# Nanobody substitutions against a Micrococcaceae plasmid maintenance system killer protein

The target is a plasmid maintenance system killer protein from Micrococcaceae.

Target sequence: MKVYSTNKKLAKAAASAAEAKKLYGADVGKALGLRIKQLHSARMISDLTGSTGKWAPKKHNLKGMYAAHVTPNYRLLVEFNDDETVANLIDIVDYH

Starting nanobody, numbered sequentially along the chain: EVQLVESGGGLVQAGGSLRLSCVASGITLSNRLLAWYRQPPGNERDWVATIVGRWIGYADSVKGRFTVSRDNAKNTLYLQMNSLEPEDTATYYCWDDNRKIWGQGTLVTVSS

In silico complex, binder last:
Amino acid sequence: MKVYSTNKKLAKAAASAAEAKKLYGADVGKALGLRIKQLHSARMISDLTGSTGKWAPKKHNLKGMYAAHVTPNYRLLVEFNDDETVANLIDIVDYH
Amino acid sequence: EVQLVESGGGLVQAGGSLRLSCVASGITLSNRLLAWYRQPPGNERDWVATIVGRWIGYADSVKGRFTVSRDNAKNTLYLQMNSLEPEDTATYYCWDDNRKIWGQGTLVTVSS
Repeated sequence: MKVYSTNKKLAKAAASAAEAKKLYGADVGKALGLRIKQLHSARMISDLTGSTGKWAPKKHNLKGMYAAHVTPNYRLLVEFNDDETVANLIDIVDYH
Repeated sequence: EVQLVESGGGLVQAGGSLRLSCVASGITLSNRLLAWYRQPPGNERDWVATIVGRWIGYADSVKGRFTVSRDNAKNTLYLQMNSLEPEDTATYYCWDDNRKIWGQGTLVTVSS
């Protein structure tokens, strides 16, 4: 898929492993890089949900938002277009 | 002792406006997925809006009329409701996806 972000911090981190490490630290930055690689290689959402990262839909959001595990306490939120050709990186959220 | 407390509901005539507040305690609202839901009388809870970081999504039925915002300094989530219709009559709830908790709700009644 094409990978974009409306979040400037995530856009920088998606473009460079060095920026990802700088902005999010070694562990979160490395795991974020793995999720972005998955997104680039995926042809459709089912390629993600059938792979590592525990990709799952956010139940109370009808706009195609998914979450992936980055570390035990952090999730990457991603929005997909209806055609499943574009992924928008929304944010990394702290689940504790 | 994590709590979300909604307020600002009431009786308003069609075409009117209300601003709902959701004050959090025991948690900070920054860096979270937060949402507004509503439950019309005798119906299920319906998604209204979600905010995470700067991203905001709305249900089609409220787009252009409702606006979500967050004030991190006041630990408060807002729902500005304009051009209210009788179909907007519901109990409005805020939701924190991190803790999987609801507020107690605030009733909005829109009269025709």

All structures and effects on binding described here are computer predictions, not laboratory measurements.

## Step 1: N98I

With N98I in CDR3, predicted binding is stronger. The nanobody's Asn98 hydrogen-bonds to the backbone of target Asp94 and rests against target Tyr95. Isoleucine gives up the hydrogen bond but keeps the tyrosine contact, which suggests that a hydrophobic surface beside the ring is worth more than the polar link. This design becomes the current lead.

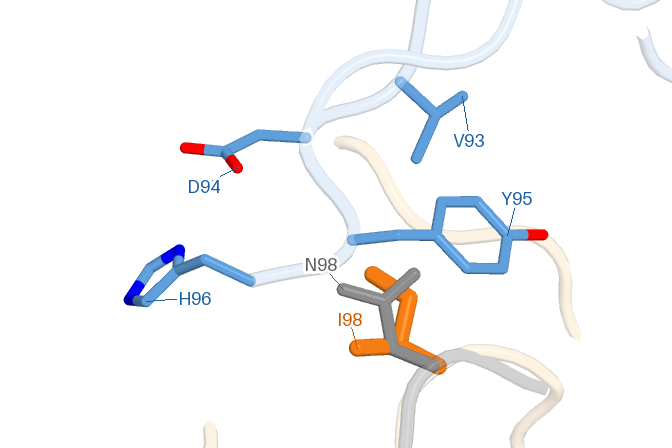
N98I near Val93, Asp94, Tyr95 and His96, with the old side chain gray, the new one orange and target residues blue. Throughout, dashed lines are the polar contacts of just the one model drawn; the text goes by what most predictions agree on, which may be fewer bonds.

## Step 2: G53A

G53A in CDR2 makes the modelled interaction much weaker and is dropped. Gly53 only grazes target Asp91, yet the alanine variant has no reliable pose. The contacts do not explain this, though the loop may need glycine's small size or backbone freedom.

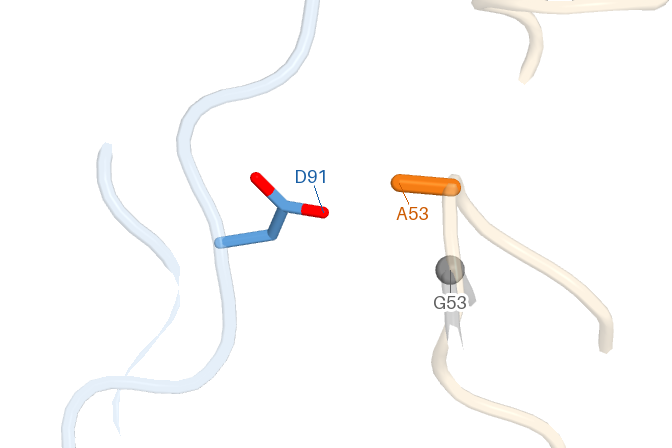
G53A beside target Asp91.

## Step 3: T50N

Predicted affinity decreases sharply with T50N, also in CDR2, so threonine stays. Thr50 hydrogen-bonds to the backbone of target Asn61 and lies against target Leu62. The asparagine variant cannot be placed with confidence; its more polar side chain may be a poor neighbour for the leucine.

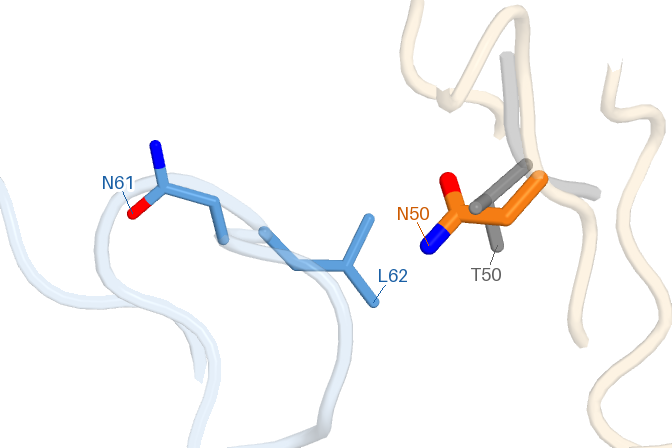
T50N with target Asn61 and Leu62.

## Step 4: D97V

The CDR3 variant D97V is predicted to bind far more weakly and is discarded. Asp97 forms a salt bridge with target Lys58 and both hydrogen-bonds to and packs against target Tyr95. Valine offers neither charge nor a side-chain hydrogen bond, a likely reason that no dependable pose emerges.

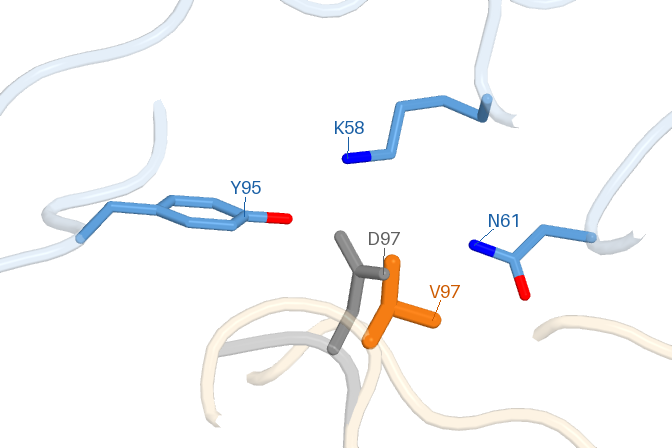
D97V laid onto the earlier design's pose, near target Lys58, Asn61 and Tyr95.

## Step 5: I98K/K100R

Together, I98K/K100R in CDR3 weaken the modelled interaction, and the lead is unchanged. Lys98 keeps the contact with target Tyr95, adds packing on Asp94 and restores the hydrogen bond to its backbone. The nanobody's Lys100 sits close to the like-charged target Lys58, whereas Arg100 finds no lasting partner. Extra positive charge near a lysine-rich target loop may be unwelcome, but the two effects cannot be separated.

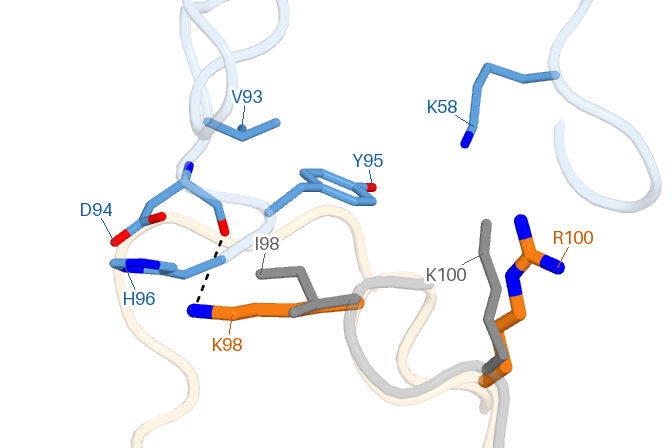
I98K/K100R with target Lys58, Val93, Asp94, Tyr95 and His96.

## Step 6: G57R

G57R in CDR2 brings a large increase in predicted affinity. Gly57 has no stable contact with the target, while arginine reaches Glu79 on a target strand and forms a salt bridge. The nanobody's Leu33 also gains packing against target Met65. The new charge pair probably drives the gain and may help seat neighbouring residues. The current lead now carries N98I/G57R.

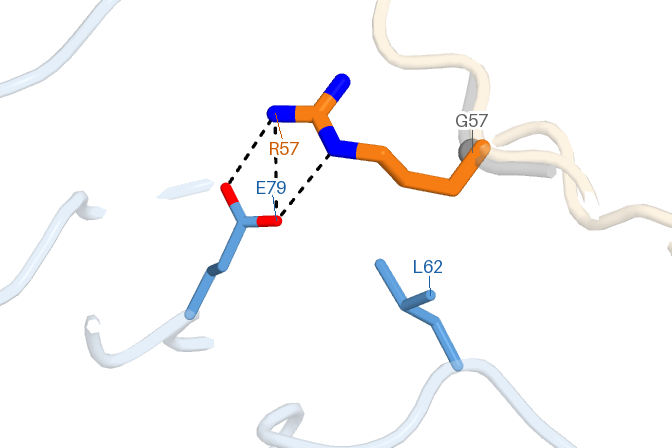
G57R near target Leu62 and Glu79.

## Step 7: R57H

Predicted binding is much weaker with R57H, so arginine is retained. The salt bridge to target Glu79 disappears, as does the contact between nanobody Leu33 and target Met65. Histidine is shorter and mostly uncharged at neutral pH, which fits the idea that this position needs both reach and positive charge.

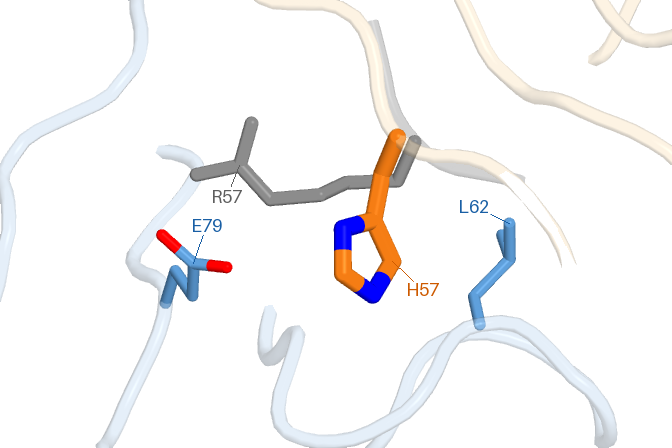
R57H near target Leu62 and Glu79.

## Step 8: R57N/I98N

The modelled interaction gets far weaker with R57N/I98N, and neither is kept. Asn57 loses the bridge to target Glu79 and merely brushes target Lys63. Ile98, which in the lead packs against target Val93 as well as Tyr95, reverts to an asparagine that trades the valine contact for the Asp94 backbone hydrogen bond. Both substitutions remove features favored earlier, so both probably contribute.

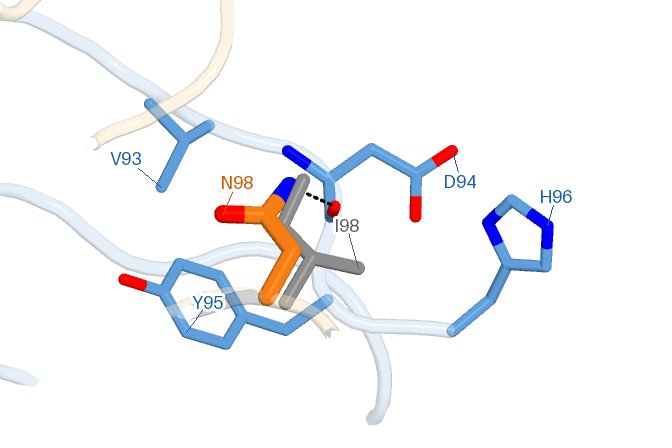
The I98N substitution with target Val93, Asp94, Tyr95 and His96.

## Step 9: A35I/T50I

A35I/T50I, spanning CDR1 and CDR2, is predicted to bind more weakly and is set aside. In the lead, Ala35 has no consistent target contact and Thr50 only skims target Leu62. Both isoleucines pack against that leucine, so the contacts alone do not account for the loss. Crowding by the larger branched side chains is one possibility.

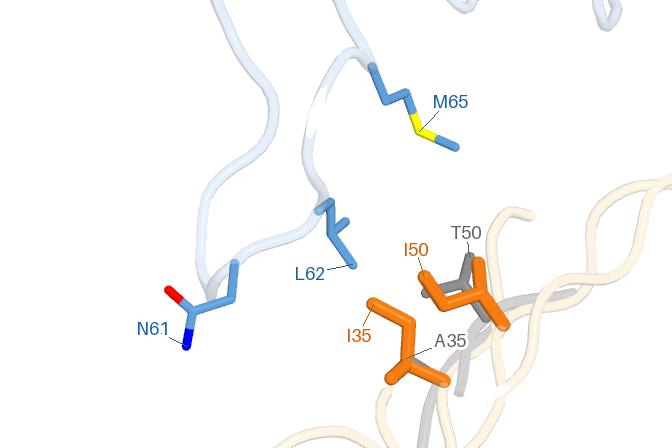
A35I/T50I around target Asn61, Leu62 and Met65.

## Step 10: W55I/R57Y

Predicted affinity decreases steeply with the CDR2 pair W55I/R57Y, which is not adopted. Trp55 lies across target Met65, Glu79 and Ile90 and hydrogen-bonds to the glutamate, which Arg57 also engages. The variant has no trustworthy pose. Isoleucine cannot donate that hydrogen bond and tyrosine cannot form a salt bridge, so either or both could be responsible.

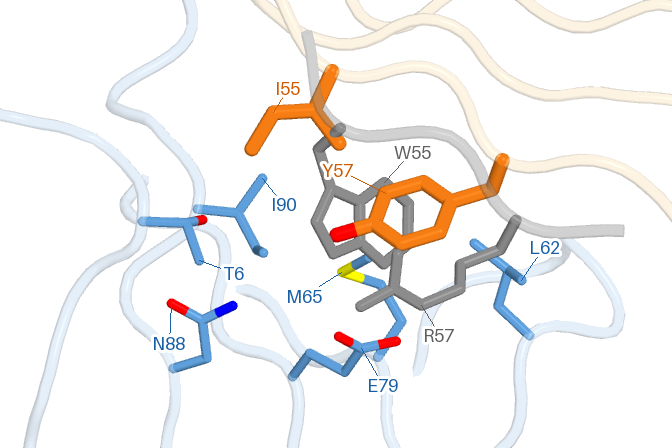
W55I/R57Y with target Thr6, Leu62, Met65, Glu79, Asn88 and Ile90.

## Step 11: W55Y/K100D

The W55Y/K100D variant is predicted to bind more tightly. Tyr55 preserves tryptophan's packing on target Met65, Glu79 and Ile90, along with the hydrogen bond to Glu79. At position 100, a lysine close to target Lys58 gives way to an aspartate that forms a salt bridge with target Lys59 and a hydrogen bond with His60. Elsewhere, nanobody Trp47 gains contact with target Lys63, and nanobody Val52 leaves target Leu77.

Turning repulsion into attraction is a plausible explanation, although this step does not isolate it. Both substitutions join the current lead.

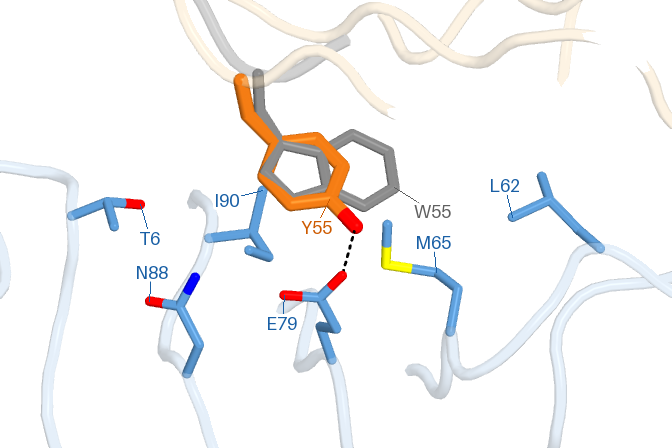
The W55Y substitution among target Thr6, Leu62, Met65, Glu79, Asn88 and Ile90.

## Step 12: L33F/D97Y

With L33F/D97Y, the modelled interaction gets much weaker, and the lead stands. Leu33 in CDR1 nestles against target Leu62, Met65 and Leu77, while Asp97 engages target Lys58 and Tyr95. No convincing pose is found for the variant. Phenylalanine may be too bulky, but losing Asp97 could be enough by itself, as D97V suggests.

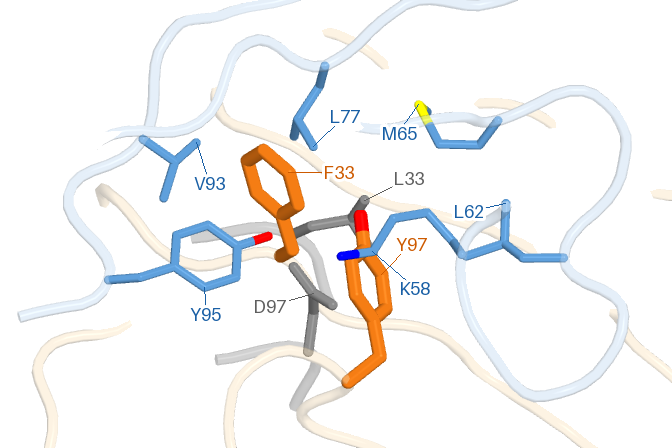
L33F/D97Y laid onto the earlier design's pose, with target Lys58, Leu62, Met65, Leu77, Val93 and Tyr95.

## Step 13: D100Q

D100Q decreases predicted affinity, so aspartate remains. Glutamine holds neither the salt bridge to target Lys59 nor the hydrogen bond to His60, and nanobody Thr50 loses its packing on target Leu62. The nanobody's Val52 regains target Leu77 and its Asp60 pairs with target Lys63, apparently without making up the difference. This supports a real role for Asp100.

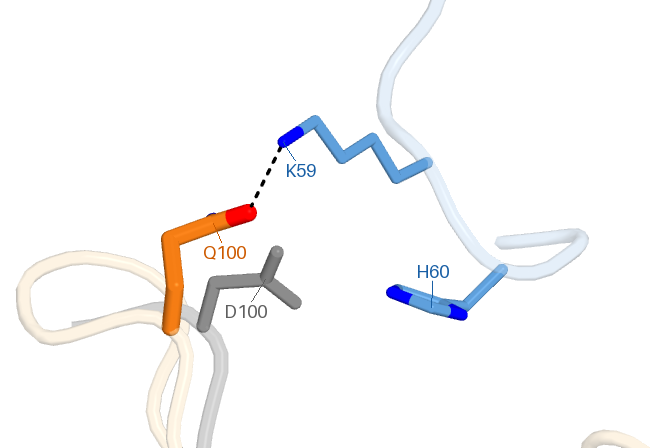
D100Q beside target Lys59 and His60.

## Step 14: L33I/D97Y

Predicted binding is far weaker for L33I/D97Y, which is also left behind. The pose is too uncertain to show whether Ile33 keeps leucine's hydrophobic contacts. Even with this milder change at position 33, suspicion falls on the shared D97Y, which removes the charge facing target Lys58. Neither substitution is tested alone, however.

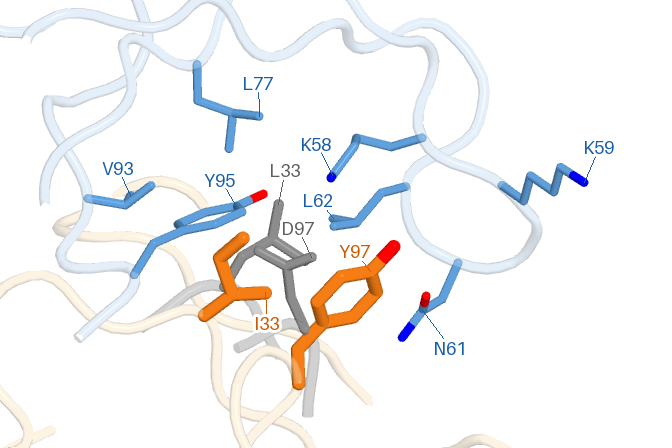
L33I/D97Y with target Lys58, Lys59, Asn61, Leu62, Leu77, Val93 and Tyr95.

## Step 15: D100E

The D100E variant is predicted to bind much more weakly and is not carried forward. Glutamate keeps the charge but loses the links to target Lys59 and His60. Nanobody Leu33 also parts from target Leu62 and Met65, and nanobody Trp47 from target Lys63, though its Val52 regains target Leu77. Glutamate and glutamine are both a carbon longer than aspartate, so length seems to matter here, and negative charge alone is not enough.

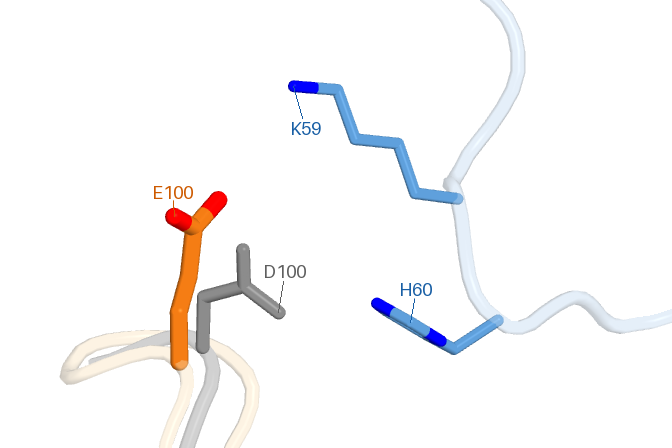
D100E beside target Lys59 and His60.

## Step 16: Y55L

Y55L causes a large decrease in predicted affinity, so tyrosine stays. Tyr55 covers target Met65, Glu79 and Ile90 and hydrogen-bonds to Glu79, whereas the leucine variant yields no reliable pose. Tryptophan and tyrosine both offer a flat ring with a hydrogen-bond donor, and leucine presumably falls short by lacking one or both.

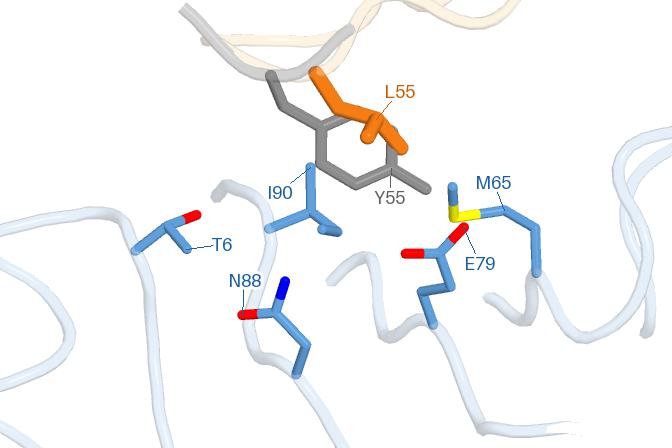
Y55L with target Thr6, Met65, Glu79, Asn88 and Ile90.

## Step 17: T50I/R57K

Predicted binding is essentially unchanged by T50I/R57K, and the current lead is kept. Ile50 touches target Leu62 as threonine does, and Lys57 maintains the salt bridge to target Glu79 while packing against it. The nanobody's Tyr37 and Trp95 gain contact with Leu62, but its Trp47 loses target Lys63 and its Tyr55 loses packing on Met65 and Glu79. Lysine appears to be a workable stand-in for arginine, at least alongside Ile50.

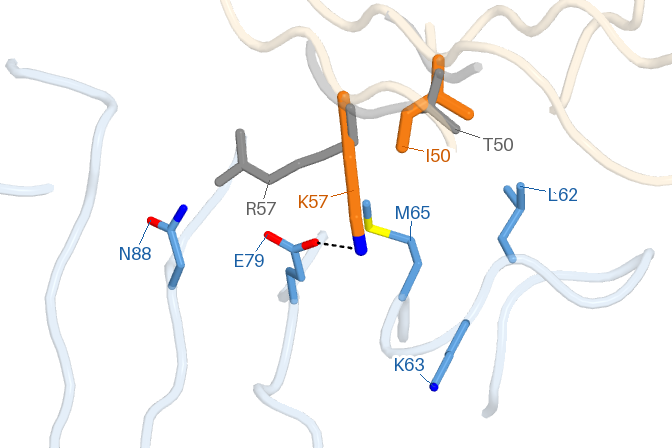
T50I/R57K near target Leu62, Lys63, Met65, Glu79 and Asn88.

## Step 18: W95S

The modelled interaction gets much weaker with W95S in CDR3, and tryptophan is retained. Trp95 packs against target His60, a contact the small serine does not keep. Nanobody Asp97 also loses its salt bridge to target Lys58 and hydrogen bond to target Tyr95, and nanobody Leu33 shifts from target Leu62 to Lys58. New contacts from the nanobody's Val52 to target Leu77, and from its Arg99 to the target His96 backbone, do not compensate. The large ring probably helps hold its neighbours in position.

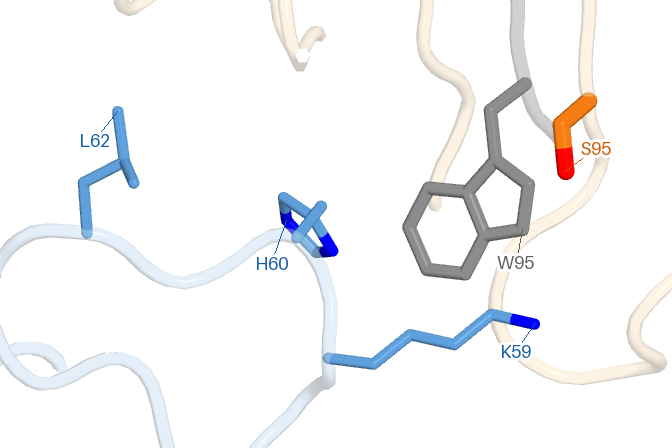
W95S with target Lys59, His60 and Leu62.

## The resulting design and what the target favors

The best design overall comes from step 11 and carries W55Y/G57R/N98I/K100D. It is predicted to bind much more tightly than the starting nanobody, with a confidently modelled interface.

Final sequence: EVQLVESGGGLVQAGGSLRLSCVASGITLSNRLLAWYRQPPGNERDWVATIVGRYIRYADSVKGRFTVSRDNAKNTLYLQMNSLEPEDTATYYCWDDIRDIWGQGTLVTVSS

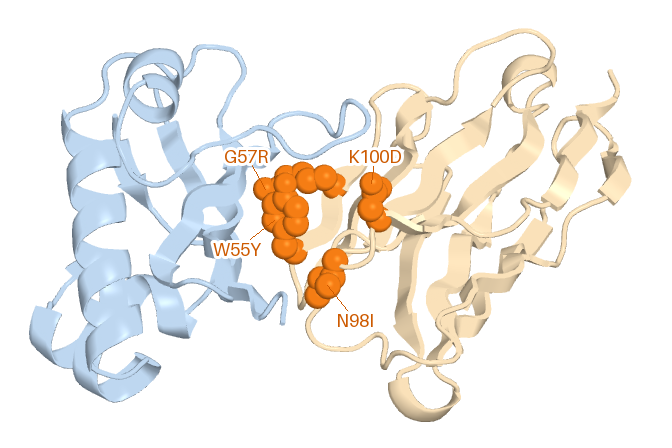
The whole final complex, with the target pale blue, the nanobody pale orange and side chains that differ from the start as orange spheres.

On the target's strands, the predictions favor an aromatic hydrogen-bond donor, tyrosine or tryptophan, at nanobody position 55 and a long, positively charged side chain at 57, both engaging target Glu79. Nanobody Leu33 covers the hydrophobic patch of target Leu62, Met65 and Leu77, and isoleucine at 98 suits target Val93 and the adjoining Tyr95.

Facing the target's basic loop, they favor aspartates at nanobody positions 97 and 100, paired with Lys58 and Lys59 respectively. Target His60 is met by the nanobody's aromatic Trp95, Tyr37 and Trp102, with Tyr37 also hydrogen-bonding to its backbone. Gly53 is best left alone, and position 50 suits threonine and may tolerate isoleucine.

The predictions argue against removing the charge at 57 or 97, lengthening Asp100, placing an aliphatic residue at 55, putting asparagine at 50, shrinking Trp95, or enlarging positions 35 and 50 together.